# Fitting a minibinder to a metallo-beta-lactamase domain

How do you grip a surface that mixes oily side chains, tyrosine rings and exposed backbone? Nonpolar groups need cover, while polar groups need partners to replace the water they lose. That is the challenge at this helix-and-loop site on a bacterial metallo-beta-lactamase domain-containing protein.

Target: MILKGQQADMAGNLTVKSNVVGMIGTNSYLLINNTTKEAIIVDPGAEAGRIEKSVKDNEVTPAAILLTHGHFDHILAANELRELYGIPVCAGREEEQLLASSMLNLSTDYGCTCTVKPDRLFEDGEHVMLAGFDIEVIATPGHTGGCVCYYFEQESVLISGDTLFHNAVGRTDLATGSSKAIIQSVHRLIKQLPADTKVYPGHGAPTDIGWEEENNPYCYDIS

Starting binder: FEEFLEFLRELGKTDPELLFELFRDILEAYLDSDDDDDDEDAFNDDQMEQIIEVMREIREELRKQ

Folding the sequences together gives this model.
């Protein structure tokens, strides 16, 4: 049953449910292990009550919060949900400084001052077992210096945050951003991941690696 | 620079294969450059962003055909 205000996709044992939250329209994901009913909360950008309701309605047990990066619109509910469920907040190592600064993460500029101190910091290429999934953390600097994507190889799913969108990439003109880096990062994703990998971005509609390889001008093969 | 963007748009209408070859060369030079000012043949970050947006526009127009 698909809950009102949510969209759900299934990829093997993984169900991906999205909630569009906050003033910028961030895709917060609830990643469900259909066998164990454990779940991962991704980028809880706002509206902790709606995310909590989604957890309850799906009868799942959250195991962790994963952040793709530390901008305000991806993090505002993280501290509340961490406390509510007693679960770790995780992010890429290079995002720690941005998460700790309400100026760098833009929360102060948007009138919603917030900082987040992660419980776990991931390295590029690290494999982690969360909620019964083997997840590869892929460092994808560019939108921010510490952006990561989360790759579920067995399920053929990539949580791309604000690195790769449908026919676009994340903006690079904010603090720690780099235009050269994001292009290098998306080329790395396109080169390493199978074409049928489904991509769930931080904003907008899902896409896949094959479509972006063929159509996204940031992803054109230059080798 | 604006004249160059119009050149890219016109090339997209007349010879899109050559346009994509040119874009690949432009992108390679950009990625190989050091912080904008060491390679006179490479566009800076703002210019490259505008070039990429033009490439997106051209790709969308070609898909309609």
């Amino acid at each position: 049953m698909i809950l009102k205000g949510q969209q759900a996709d299934m990829a093997g044992n993984l169900t991906v449910k999205s909630n569009v939250v906050g003033m910028i329209g961030t895709n917060s994901y609830l990643l469900i292990n259909n066998t164990t009913k454990e779940a991962i909360i991704v980028d809880p950008g706002a509206e902790a009550g709606r995310i909590e309701k989604s957890v309850k309605d799906n009868e799942v047990t959250p195991a962790a919060i994963l952040l793709t990066h530390g901008h305000f619109d991806h993090i505002l509910a993280a501290n509340e949900l961490r406390e509510l469920y007693g679960i770790p907040v995780c992010a890429g190592r290079e995002e720690e400084q941005l998460l700790a600064s309400s100026m760098l993460n833009l929360s102060t500029d948007y009138g919603c001052t917030c900082t987040v101190k992660p419980d776990r910091l991931f390295e590029d290429g690290e494999h982690v077992m969360l909620a019964g999934f083997d997840i590869e953390v892929i460092a994808t600097p560019g939108h921010t210096g510490g952006c990561v994507c989360y790759y579920f190889e067995q399920e053929s799913v990539l949580i791309s945050g604000d690195t790769l969108f449908h026919n676009a990439v994340g903006r690079t003109d904010l603090a720690t951003g780099s235009s050269k880096a994001i292009i290098q990062s998306v080329h790395r994703l396109i080169k390493q991941l199978p074409a049928d990998t489904k991509v769930y971005p931080g904003h907008g509609a899902p896409t896949d690696i094959g479509w972006e390889e063929e159509n996204n001008p940031y992803c054109y093969d230059i080798s | 620079f604006e004249e160059f963007l119009e050149f890219l748009r016109e090339l997209g209408k007349t010879d899109p294969e050559l346009l994509f070859e040119l874009f690949r060369d432009i992108l390679e030079a950009y990625l190989d450059s050091d912080d904008d000012d060491d390679d006179e043949d490479a566009f800076n970050d703002d210019q490259m962003e505008q070039i990429i947006e033009v490439m997106r526009e051209i790709r969308e127009e070609l898909r309609k055909q």

The binder has 65 residues, so every higher number below belongs to the target. Each variant is made from the best design so far, the incumbent, and its mutations carry forward only if it takes that place. All structures and binding effects are calculated, and only experiments could confirm them.

## The loop beside K180

Problem: Binder S33 hydrogen-bonds to target K180 through both backbone and side chain, while D34 grazes it. What does S33->W/D34->E do?

Solution: The variant is predicted to bind worse, with no reliable pose. Replacing serine's hydroxyl with a bulky ring may be responsible, though the mutations are not separated.

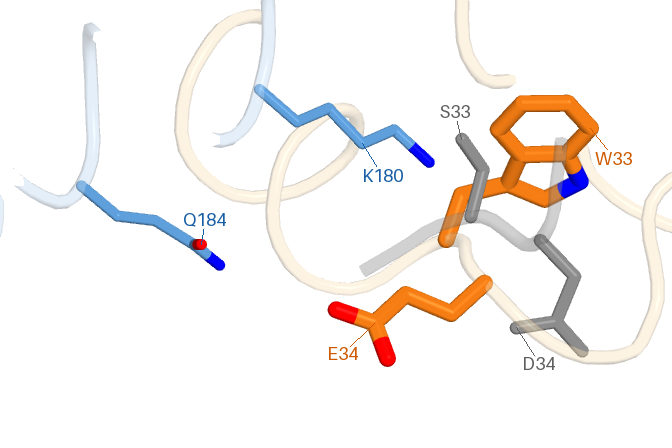
S33->W/D34->E near K180 and Q184, with old side chains gray, new ones orange and target residues blue. These views use one predicted model apiece and draw its polar contacts as dashes; the description keeps to bonds found in a majority of the models.

## Around Y220

Problem: F20 rests against Y220, R24 against I222, and R59 hydrogen-bonds to Y220 and the E214 backbone. How does F20->V/R24->W/R59->D fare?

Solution: The combination is predicted to be damaging. Its placement is uncertain, perhaps because several neighboring contacts are disturbed together.

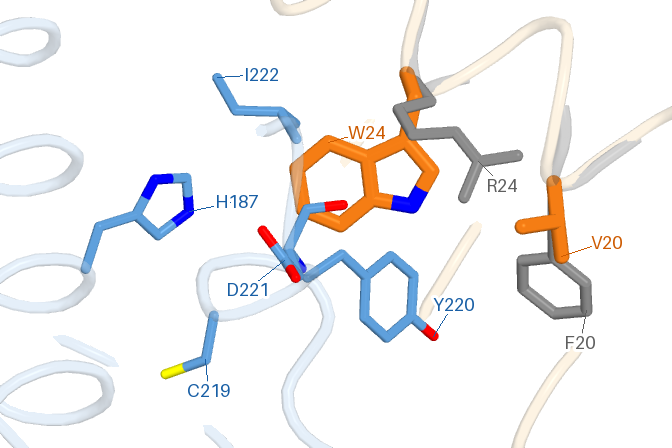
R24->W/F20->V overlaid on the earlier pose, near target Y220 and I222.

Problem: F20 and R59 both touch Y220, and R56 hydrogen-bonds to the N167 backbone. What about F20->L/R56->P/R59->V?

Solution: These mutations are predicted to be tolerated, and the incumbent stays. L20 lets go of Y220, but V59 and M55 lie against it and P56 meets P217. New packing may offset the lost hydrogen bonds, despite proline's usual cost in a helix.

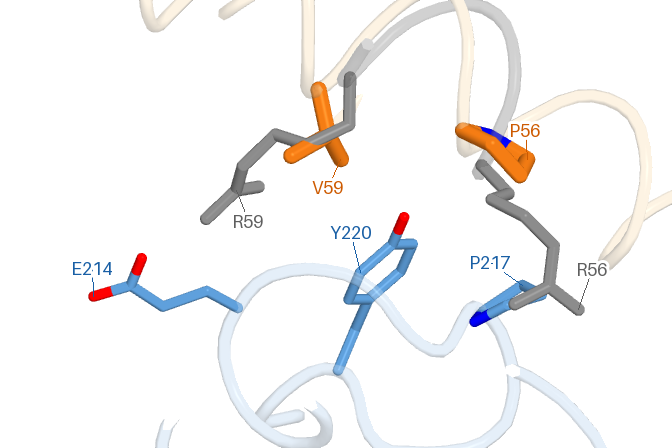
R59->V/R56->P near target E214, P217 and Y220, with the old binder overlaid on the new pose.

Problem: D36 and E49 make no lasting target contact, while R59 bridges E214 and Y220. What follows from D36->F/E49->Y/R59->D?

Solution: Predicted binding is about the same, so nothing carries forward. D59 hydrogen-bonds to Y220, Y49 brushes Y218, F36 stays unengaged, and R63 gains a bond to N215. Arginine appears dispensable at 59.

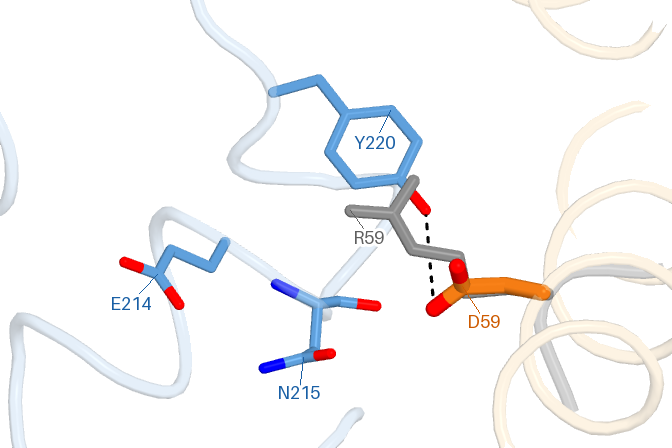
R59->D beside target E214, N215 and Y220.

Problem: F23 leans on Y220. What does adding a hydroxyl, F23->Y, do?

Solution: This variant is predicted to bind better and becomes the incumbent. Y23 keeps the packing and hydrogen-bonds to the P217 backbone, probably helping by satisfying an exposed carbonyl. Elsewhere, L27 reaches H187 and E49 bonds to Y218, while Y30 leaves I183.

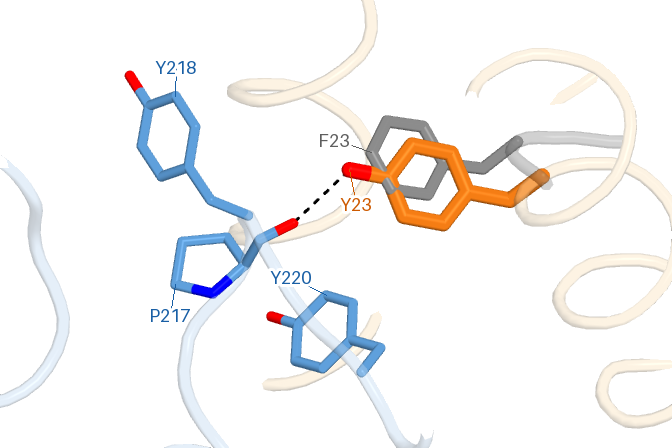
F23->Y among target P217, Y218 and Y220.

## Between I183 and the target's tail

Problem: L27 touches I183 and H187, Y30 meets S179 and K180, and R56 contacts N167 and P217. How does L27->I/Y30->I/R56->V compare?

Solution: It is predicted to bind far worse, without a dependable pose. All three replacements branch near the backbone, which may strain the helices, and none has a side chain that can hydrogen-bond.

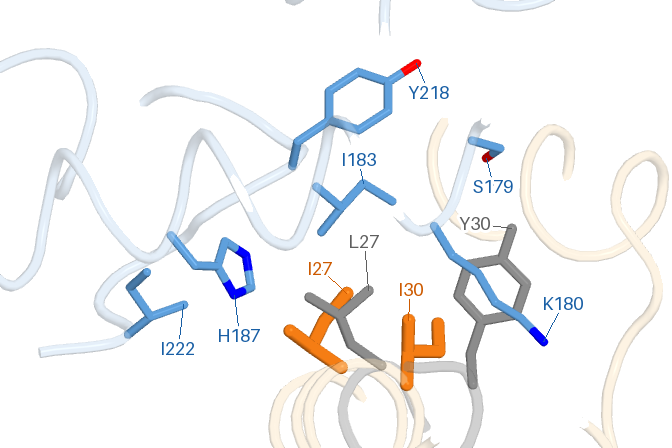
Y30->I/L27->I overlaid on the earlier pose, near target S179, K180, I183 and H187.

Problem: F20 sits against Y220, and E28 has no steady partner. What happens with F20->M/E28->K?

Solution: The pair is predicted to be advantageous and is kept. M20 retains Y220, K28 skims I222, R24 and L27 settle against I222, and Y23 against P217, although some other contacts lapse. Flexible methionine and the charge reversal may help accommodate the target's tail, which carries acidic D221.

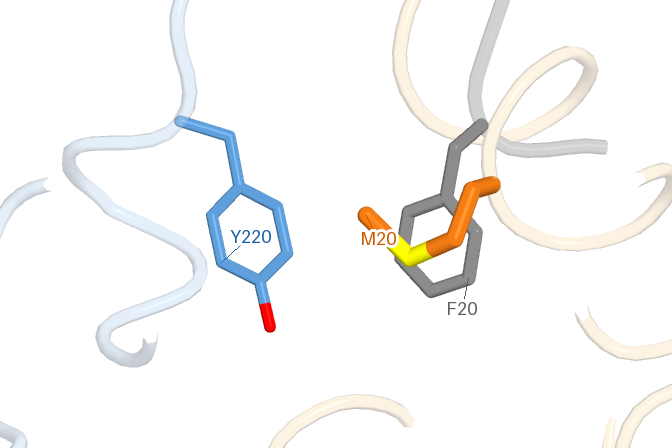
F20->M beside target Y220.

Problem: K28 only skims I222, while R59 hydrogen-bonds to E214, N215 and Y220. Where does K28->R/R59->Q lead?

Solution: Predicted to bind better, this variant takes over. R28 lies along I222 and hydrogen-bonds to its backbone, and Q59 keeps the bonds to N215 and Y220. The added hold on the tail may help, but neither mutation is tested alone.

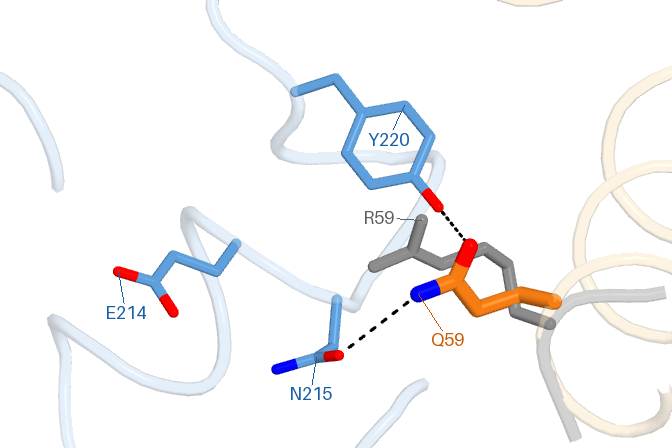
R59->Q near target E214, N215 and Y220.

Problem: M20 covers Y220, and S33 hydrogen-bonds to K180. What is the effect of M20->F/S33->T?

Solution: The pair is predicted to be damaging. F20 still meets Y220, but T33 holds K180 through its backbone only. The cost could lie in that lost side-chain bond, the stiffer residue at 20, or both.

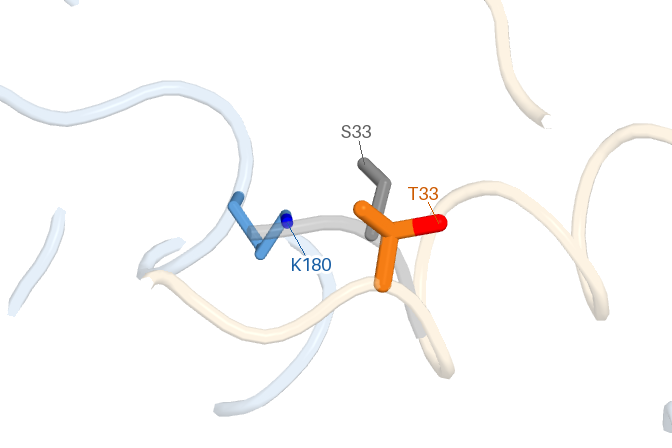
S33->T beside target K180.

Problem: L27 nestles against I183 and I222, and R28 also holds I222. What does L27->Y/R28->L bring?

Solution: Far worse binding is predicted, and no convincing pose emerges. Tyrosine may crowd leucine's space, while L28 cannot supply arginine's hydrogen bond.

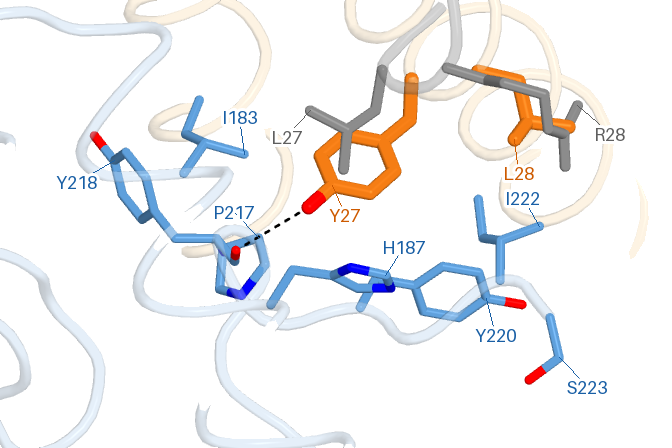
L27->Y/R28->L near target I183, H187 and I222.

Problem: L19 and E53 lack steady target contacts, whereas R28 grips I222. How does L19->F/R28->K/E53->Q turn out?

Solution: It is predicted to bind far better and becomes the incumbent. K28 touches I222 without the hydrogen bond, and F19 and Q53 stay off the target. Contacts form between R24 and Y220, E49 and Y218, and I52 and P217, while others fade, including Q59's bond to Y220. These exchanges do not clearly explain so large a gain; changes within the binder may contribute.

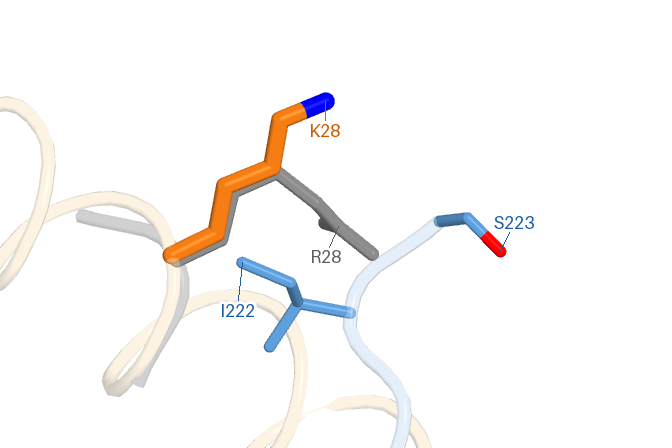
R28->K beside target I222 and S223.

## Across P217, Y218 and I183

Problem: E49 hydrogen-bonds to Y218, and I52 presses against P217 and Y218. What comes of E49->K/I52->D?

Solution: The mutations are predicted to be severely damaging, leaving the pose unresolved. Burying aspartate against these rings is probably costly, and glutamate's bond is forfeited too.

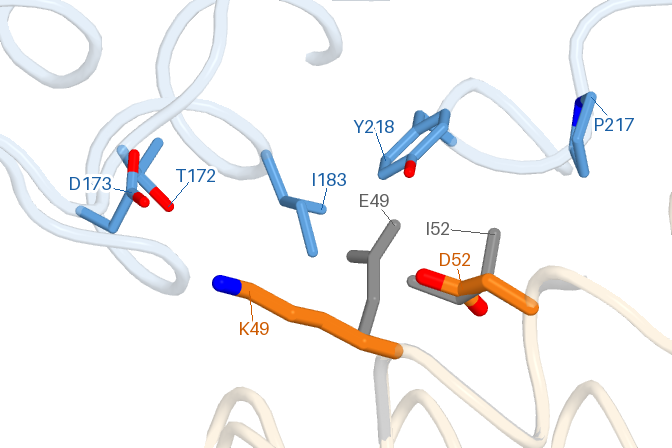
I52->D/E49->K overlaid on the earlier pose, near target P217 and Y218.

Problem: R24 spans Y220 and I222, while L31 contacts K180 and I183. What about R24->V/L31->K?

Solution: This variant is predicted to bind far worse and cannot be placed reliably. Valine probably lacks arginine's reach, and K31 would bring a like charge toward K180.

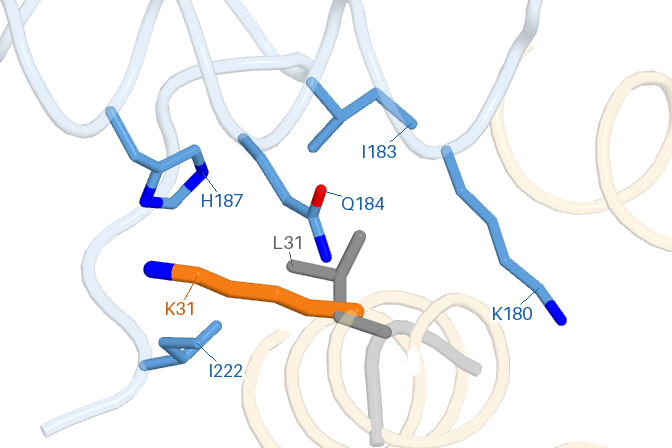
L31->K overlaid on the earlier pose, near target K180, I183 and Q184.

Problem: M20 touches Y220, and R56 bonds to the N167 backbone while resting on P217. How does M20->W/R56->V fare?

Solution: Binding is predicted to be far worse, with no trustworthy pose. Tryptophan may be too large, or valine a poor fit. Since an earlier variant tolerates proline at 56, losing arginine may not be the whole explanation.

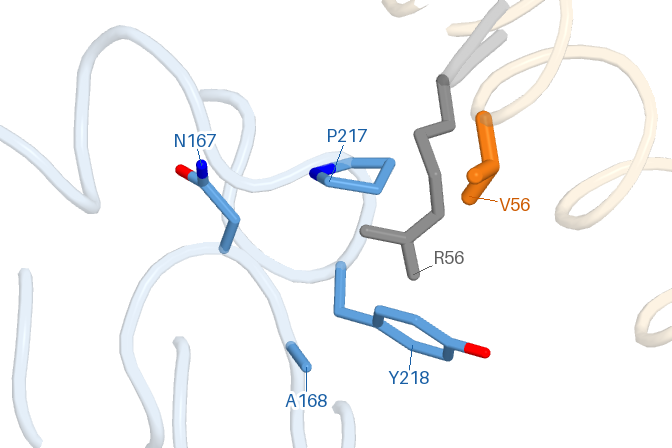
R56->V near target N167, A168 and P217.

Problem: I52 covers P217 and Y218, and R63 hydrogen-bonds to N215. What does I52->K/R63->K do?

Solution: The pair is predicted to be highly damaging, and its placement is unclear. Variants with either charge at 52 now fare badly, suggesting a need for nonpolar packing, though each carries another mutation.

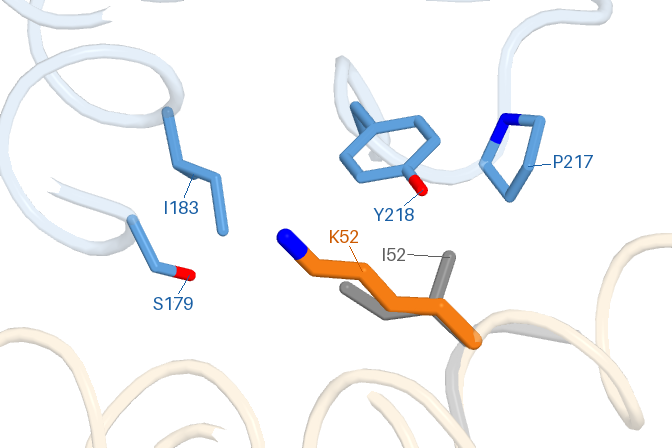
I52->K overlaid on the earlier pose, near target I183, P217 and Y218.

Problem: L27 bridges I183 and I222, with K28 also against I222. What happens with L27->V/K28->E?

Solution: The variant is predicted to bind worse. V27 only grazes I183 and H187, E28 disengages, and R24 leaves Y220, although Q59 gains packing against N215. Shorter reach and a negative charge near the tail are plausible causes.

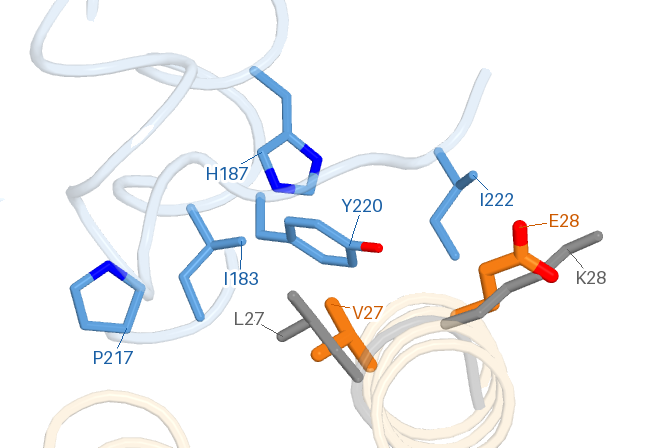
L27->V/K28->E near target I183, H187 and I222.

Problem: L27 contacts I183 and I222, E49 bonds to Y218, and R56 meets N167 and P217. How does L27->V/E49->M/R56->E compare?

Solution: It is predicted to bind far worse, with no settled pose. Reduced packing at 27 may compound the loss of hydrogen bonds from 49 and 56.

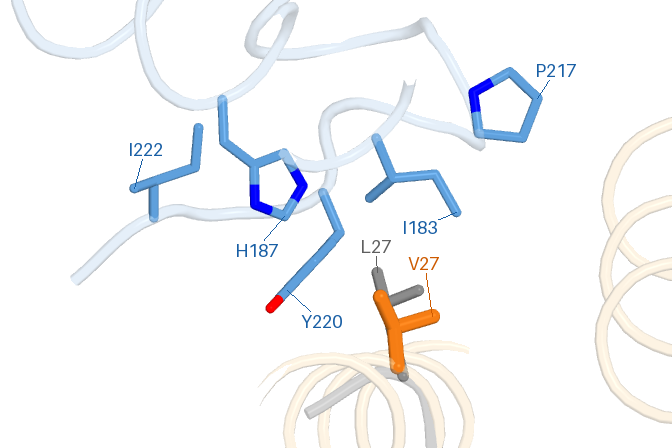
L27->V among target I183, H187 and I222.

## What this target wants

The best design overall is predicted to bind far better than the start and has a confidently modelled interface. It carries L19->F/F20->M/F23->Y/E28->K/E53->Q/R59->Q.

Final binder: FEEFLEFLRELGKTDPELFMELYRDILKAYLDSDDDDDDEDAFNDDQMEQIIQVMREIQEELRKQ

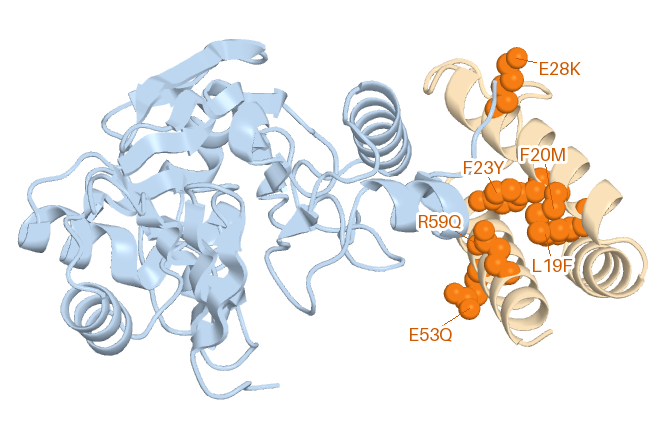
The final complex, with the target pale blue, the binder pale orange and side chains that differ from the start as orange spheres.

The predictions favor a nonpolar center: binder L27 against I183 and I222, L31 against K180 and I183, and I52 and M55 over P217 and its neighboring tyrosines. Tyrosine at 23, which combines packing with a bond to the target backbone, is the only gain isolated to one mutation.

Around that center, they favor flexible methionine at 20, long positive side chains at 24 and 28, and hydrogen-bonding groups such as Y30, S33, E49 and R56. Position 59 accepts several chemistries, and F19 and Q53 accompany a large predicted gain without steadily touching the target.

The predictions disfavor charge at 31 or 52, replacing leucine at 27, valine at 56, and tryptophan at 20, 24 or 33, although each of these warnings comes from combined mutations.